Antibody loops against a bacterial START domain

The binder covers a stretch of beta strands and adjoining loops, where acidic side chains lie among hydrophobic and aromatic ones. This surface belongs to a bacterial coenzyme Q-binding protein COQ10 START domain-containing protein. All structures and binding effects described here are computed, and none is measured.

Target sequence: MPYVETSIIIKAESEKVYSLACNMEKYPDYMRDVESVTVIERKDRETITDWETSVDGTPIYWKEIDYFDDKNLTITYKLIEGDLDKFEGQWKFRTVPEGTEVTLGVDFDFGIPVLEELIGPTLLVKVRENSMMMLEGMKKEIEEGLSGE

Starting antibody Fv: VH: DVQLQESGPSLVKPSQTLSLTCSVTGDSVILGQLSWIRKFPGNRLEYMGYVNLFGKTYYNPSLKSRISITRDTSKNQYYLDLNSVTTEDTATYYCANRRPKYWGQGTLVTVSA VL: DIVLTQSPATLSVTPGNSVSLSCRASQSVLIELHWYQQKSHESPRLLIKYASQRVSGIPSRFRGRGRGTRFRLSINSVETEDFGMYFCQQSHSKPYTFGGGTKLEIK

Predicted complex (target, then binder):
């Protein structure tokens, strides 16, 4: 069962970083491969969102449920429906001396054993690259905004 | 710029298989995935099914035993096969992307003896 | 299957006037309801996605709203290019379904 974990340090306080990460509708504004995020339903500490992202210019679609834990600064997400059999994981936000360590964990399954056998290592690299680009986009957005340009 | 074009026979006899091709050129937003939709006389639209990026298919349950959607990614072509047609399958057939925003021009297929 | 019922079936209007088209779902589709326009001899054209989000390039006179089971498409100050068929479509539950359409015609 493939799992990818990526991390980055963002020079800002953890509640500010977490707050930006919770506003998923804004992700397309600063994450290049996120084409759209639409909130289908919003309840207290959870949302259902509909996603379009791209891999090498080709869109992938899914719907997920997101859970927000403001106390522990954690976002948990789980695929409800979409192009993959499994897509779930967590965003974790931890205070460190340099700012906030953001960790994005992705647990995924394409549900096509033959395809995964043939190009599985490539798929892992693509998921890792996409995850890192999301984190770098968030870092740039927060750190450039705080510089008071 | 994305262009989708349906091609195939305009007349098919009852009990035969209706076979259509969708050729896609331009933007890569459709690459590897495509939907088929048909419009009956009287303006009723039916979502027939799709193939996704990974080659997995979804078929409308009303058609599941008769429909096949396949692709040849090297030619950027997508295929619809509908088996055992009757006159009730007479419709304009469209290919389109998954969230259908980009549609082909449509091709009328008449099922008649 | 989720049934979408559009009303009225035909709507006659003088250009410059405003109209509202209705789509009712047999069960909640949340906001996963989309609007298409199809003019004579043309392919359908997506106008509004997710009940209210206008697609890029669609004039601001088109406005969508609704949630759950009741949805409306408004056209403010109808122009001659707006005449044709309008369909709603839901993507909440498979099979995805379309409404029966509303014909917008010149009075």

Binder residues are labelled heavy or light and numbered sequentially along each chain. Every variant is compared with the parent sequence, meaning the best design up to that point.

What is the verdict on heavy L31V with heavy F54Y: tighter, looser or the same binding?

Prediction: About the same. In CDR-H1, valine only grazes target T58, as leucine does. In CDR-H2, tyrosine keeps phenylalanine's packing against target L84, F110 and I112 and also reaches D83. The pose shifts, costing heavy Q33 its hydrogen bond to the target P59 backbone, heavy L53 its contact with target T58, and heavy K56 its contact with target I112. Gains and losses may cancel, and the parent sequence stays.

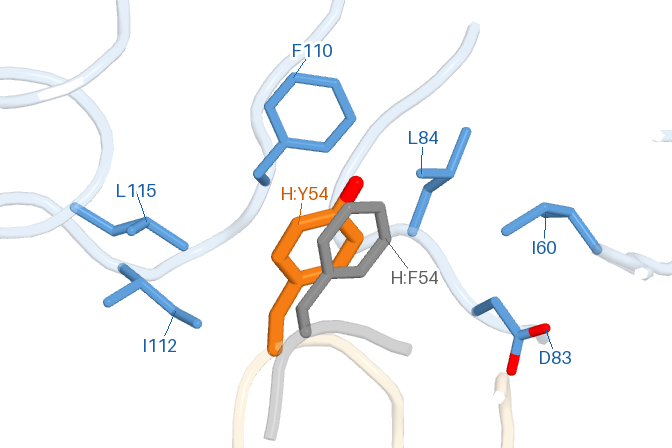
Heavy F54Y near target L84, F110 and I112, with the old side chain gray, the new one orange and target residues blue. Only one of the repeated predictions is pictured each time, with dashes for its possible hydrogen bonds; the text follows the consensus of the predictions, so the two can differ.

Would a variant with heavy N52D and heavy R99Y outcompete the parent sequence for the target?

Prediction: No, it would plausibly lose. Heavy N52 in CDR-H2 rests against target D83, whereas aspartate only brushes G82 and D83, perhaps because like charges repel. In CDR-H3, tyrosine still packs against target Y61 but replaces arginine's salt bridge to D50 with a hydrogen bond. As the pose moves, light Q53 gains a hydrogen bond to target T38, heavy Q33 loses its bond, and heavy L53 leaves target T58 and I60. Either swap could be responsible, and neither is kept.

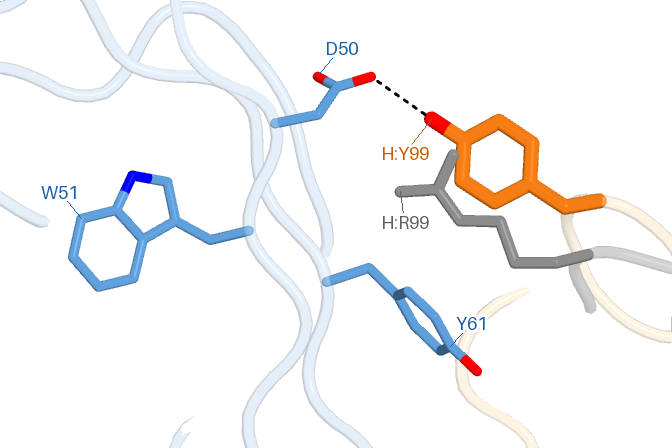
Heavy R99Y beside target D50, W51 and Y61.

Is binding worse or better with heavy L31F and heavy F54H?

Prediction: Far worse. In the parent sequence, heavy L31 skims target T58 and heavy F54 sits against target L84, F110 and I112. The variant cannot be placed on the target with confidence, so its contacts are unknown. A polar histidine may suit that hydrophobic patch poorly, or the bulkier residue at heavy 31 may disturb the fit. Both swaps are dropped.

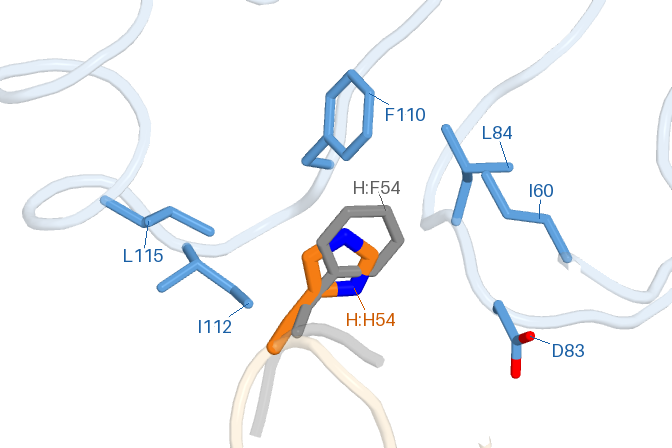
Heavy F54H, with the variant laid onto the earlier design's pose, near target L84, F110 and I112.

Does light H92R make binding tighter, looser or the same?

Prediction: Essentially the same. This CDR-L3 histidine has only a glancing contact with target K63. Arginine brings a positive charge close to that lysine, which is normally unfavorable, but both side chains are flexible and may accommodate it. Histidine stays.

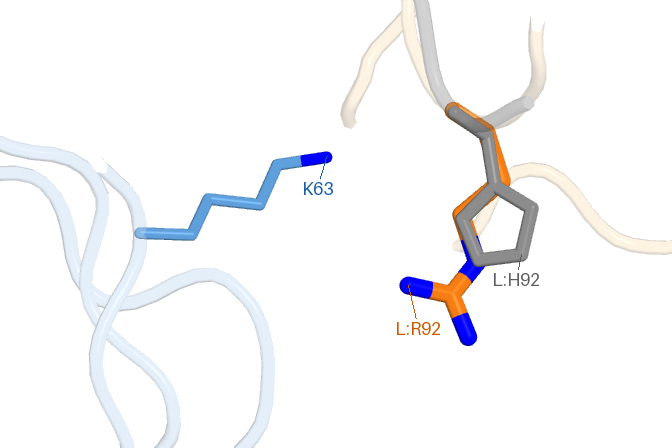
Light H92R next to target K63.

Would the light L30M variant beat the parent sequence to the target?

Prediction: Plausibly not; they look evenly matched. Leucine in CDR-L1 lies against target I40, and the longer methionine keeps that contact while extending to E41. Touching a charged neighbor apparently adds little, and the swap is not adopted.

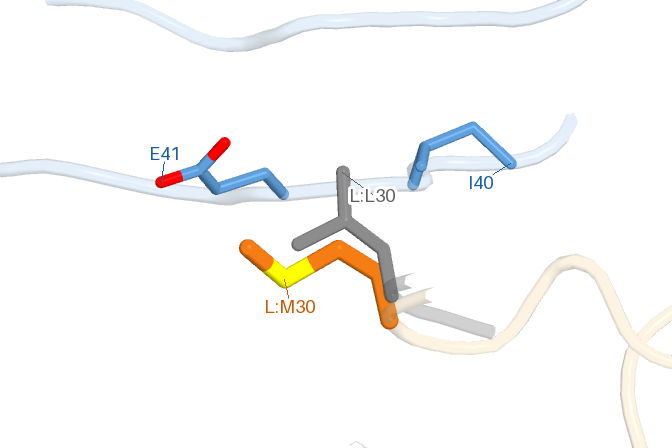
Light L30M beside target I40 and E41.

Does binding get worse or better with heavy R98N?

Prediction: Neither; it is about unchanged. This CDR-H3 arginine packs against target Y61 and forms a salt bridge with D83. Asparagine keeps only the packing, while heavy Q33 loses its bond to the target P59 backbone and heavy L53 leaves target I60. The contacts do not explain why these losses cost so little, though exposed salt bridges often gain little over contact with water. Arginine remains.

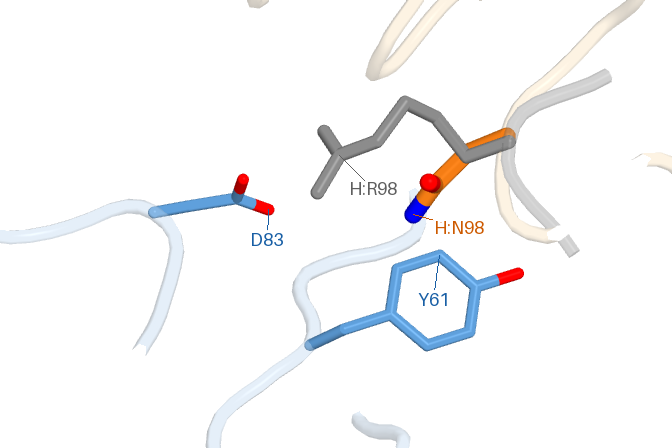
Heavy R98N near target Y61 and D83.

Tighter, looser or the same: how does heavy S28N bind?

Prediction: Much the same. Neither serine nor asparagine at this CDR-H1 position touches the target consistently. Heavy N52 picks up a hydrogen bond to target D83, with no evident benefit, and the parent sequence is unchanged.

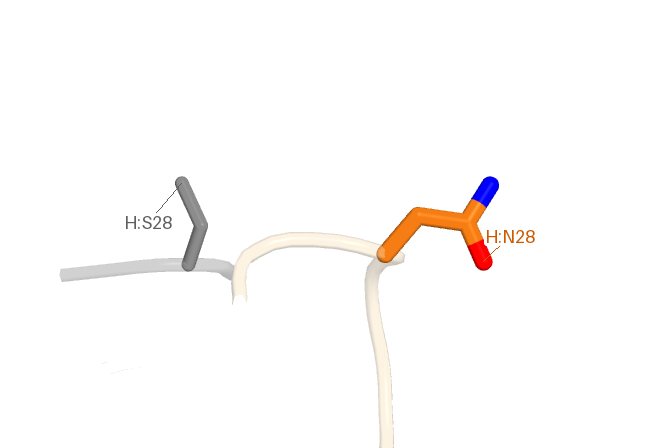
Heavy S28N, with the old binder laid onto the new pose and no target residue close enough to draw.

Would the light L30A variant win a contest with the parent sequence?

Prediction: Plausibly not; the two look level. Alanine is too short to do more than graze target I40, where leucine packs. Since methionine is also neutral here, this position seems to contribute little, perhaps because light I31, E32 and Y50 also cover target I40. Leucine stays.

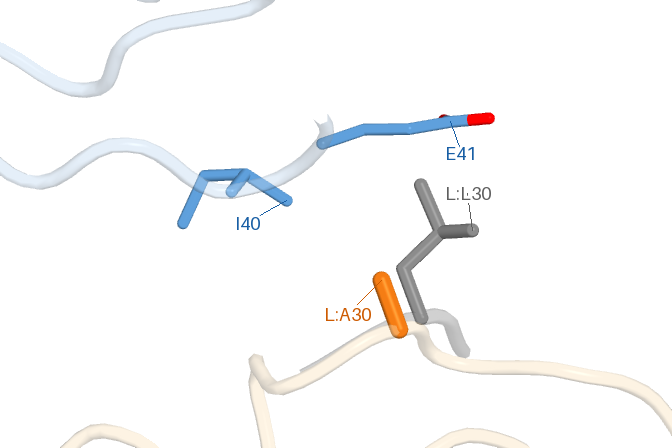
Light L30A beside target I40 and E41.

Is binding to the target worse or better with heavy F54G?

Prediction: Better. Glycine gives up the ring's packing against target L84, F110 and I112, leaving only a faint contact with I112. The pose shifts: light Q53 gains a hydrogen bond to target T38, heavy Q33 loses its bond to the target P59 backbone, and heavy L53 leaves target T58 and I60.

These contacts do not explain the gain, especially as the same changes elsewhere accompany heavy N52D with R99Y. Glycine may let CDR-H2 bend or settle in a way that none of the ring-bearing residues allows. Heavy F54G joins the parent sequence.

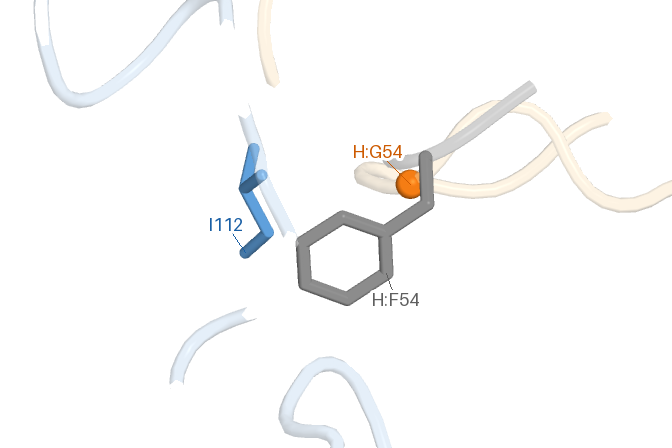
Heavy F54G near target I112, with the old binder laid onto the new pose.

What is the verdict on heavy L31F with light K94F: tighter, looser or the same?

Prediction: Looser. Heavy L31 now packs against target T58, which phenylalanine only brushes. Light K94 in CDR-L3 pairs with target E81 in the starting design but has no lasting contact in this parent sequence, and its replacement has none either. Light L30 also comes off target I40. Poorer packing or the loss of a positive charge facing an acidic target could matter, but the swaps cannot be separated. Both are discarded.

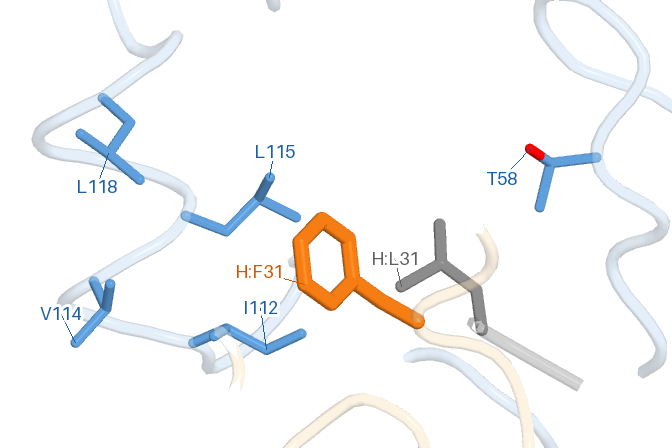
Heavy L31F near target T58, V114 and L118.

Would a variant carrying heavy I30R and heavy P100N outcompete the parent sequence?

Prediction: Yes, plausibly it would. Neither position, in CDR-H1 and CDR-H3 respectively, holds a steady contact before or after, so the effect looks indirect. In the shifted pose, heavy N52 hydrogen-bonds to the target G82 backbone, heavy L53 regains target T58 and I60, and light E32 no longer sits near the like charge of target D50.

Removing proline may relax CDR-H3, and arginine may complement the target's negative charge from a distance. Neither swap can be credited alone, and both enter the parent sequence.

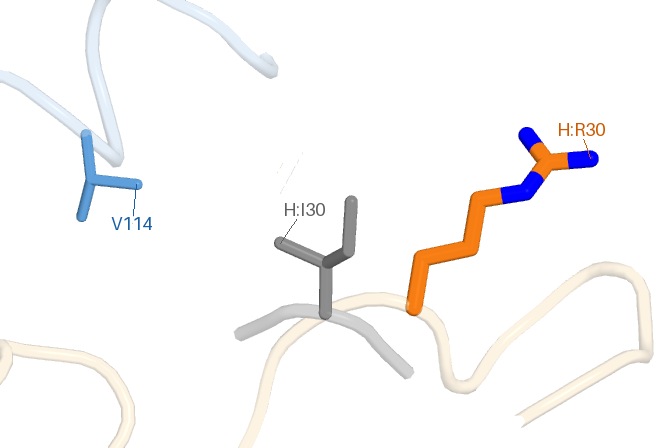
Heavy I30R near target V114.

Is binding worse or better with heavy L31F alone?

Prediction: Neither; it looks unchanged. In the current pose, leucine packs against target V114 and L118 on a helix. Phenylalanine finds no stable contact, and heavy T73 loses target V114, but heavy V29 gains packing against target P59, which may compensate. Because the parent sequence has changed, this does not reveal which swap hurts in the earlier pairs containing heavy L31F. Leucine is retained.

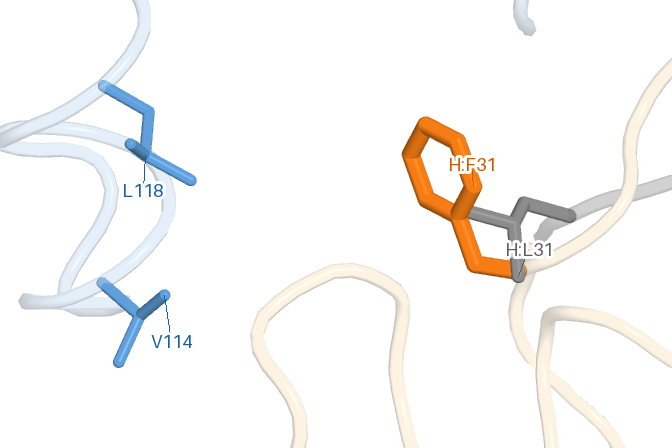
Heavy L31F beside target V114 and L118.

Is the heavy Q33F variant tighter, looser or the same?

Prediction: Roughly the same. This CDR-H1 glutamine no longer has a regular partner on the target, and phenylalanine just reaches target Y61 and D83. Heavy L31 loses target L118, and heavy T73 loses target V114. The ring seems to add too little packing to help, so glutamine stays.

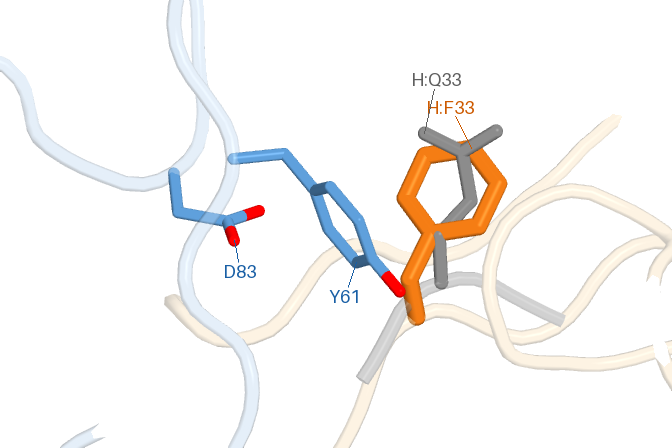
Heavy Q33F near target Y61 and D83.

Would the light R54L variant outcompete the parent sequence?

Prediction: Plausibly not; they appear evenly matched. Neither residue at this CDR-L2 position engages the target steadily, which probably explains why trading a charge for a hydrophobic side chain matters so little. The swap is not kept.

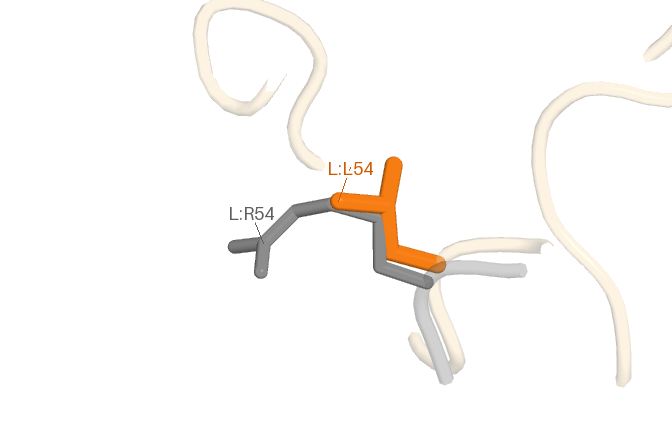
Light R54L, with no target residue close enough to draw.

Which design comes out best?

It carries heavy I30R, F54G and P100N. It is predicted to bind far better than the starting design, and its interface is modelled with confidence.

Final sequence: VH: DVQLQESGPSLVKPSQTLSLTCSVTGDSVRLGQLSWIRKFPGNRLEYMGYVNLGGKTYYNPSLKSRISITRDTSKNQYYLDLNSVTTEDTATYYCANRRNKYWGQGTLVTVSA VL: DIVLTQSPATLSVTPGNSVSLSCRASQSVLIELHWYQQKSHESPRLLIKYASQRVSGIPSRFRGRGRGTRFRLSINSVETEDFGMYFCQQSHSKPYTFGGGTKLEIK

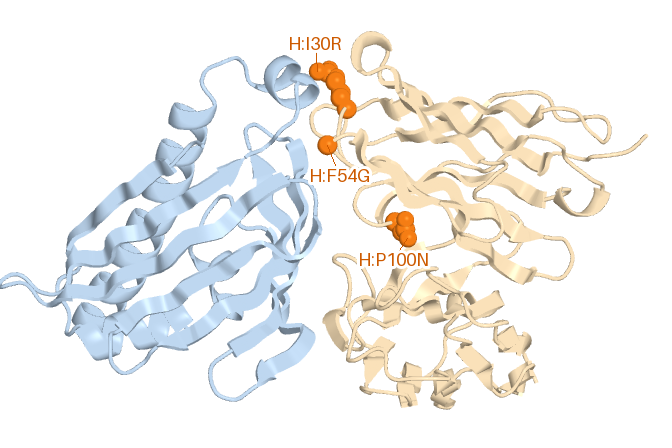
The whole final complex, with the target pale blue, the binder pale orange and side chains that differ from the start as orange spheres.

What does this target want from a binder?

The predictions favor positive side chains opposite its acidic residues: heavy R99 pairs with target D50 while packing against Y61, and heavy K56 pairs with target D85. Light E32 supplies the negative partner for target K63. Neutral polar groups provide hydrogen bonds, from heavy N52 to the target G82 backbone, light Y50 to target D50, and light Q53 to target T38.

Hydrophobic packing completes the modelled interface. Heavy L53 lies against target T58, I60 and L115, and its backbone bonds to target D83. Heavy L31 meets the target helix at V114 and L118, with framework heavy R71 and T73 also touching V114. Light L30, I31, E32 and Y50 cover target I40. Many of these residues are never swapped, so their importance is inferred from contacts.

The predictions also favor glycine over phenylalanine at heavy 54, and heavy R30 together with N100, although none of these grips the target directly. They disfavor heavy N52D with R99Y, heavy L31F with light K94F, and above all heavy L31F with F54H. Extra bulk or extra contacts alone bring no dependable predicted gain on this surface.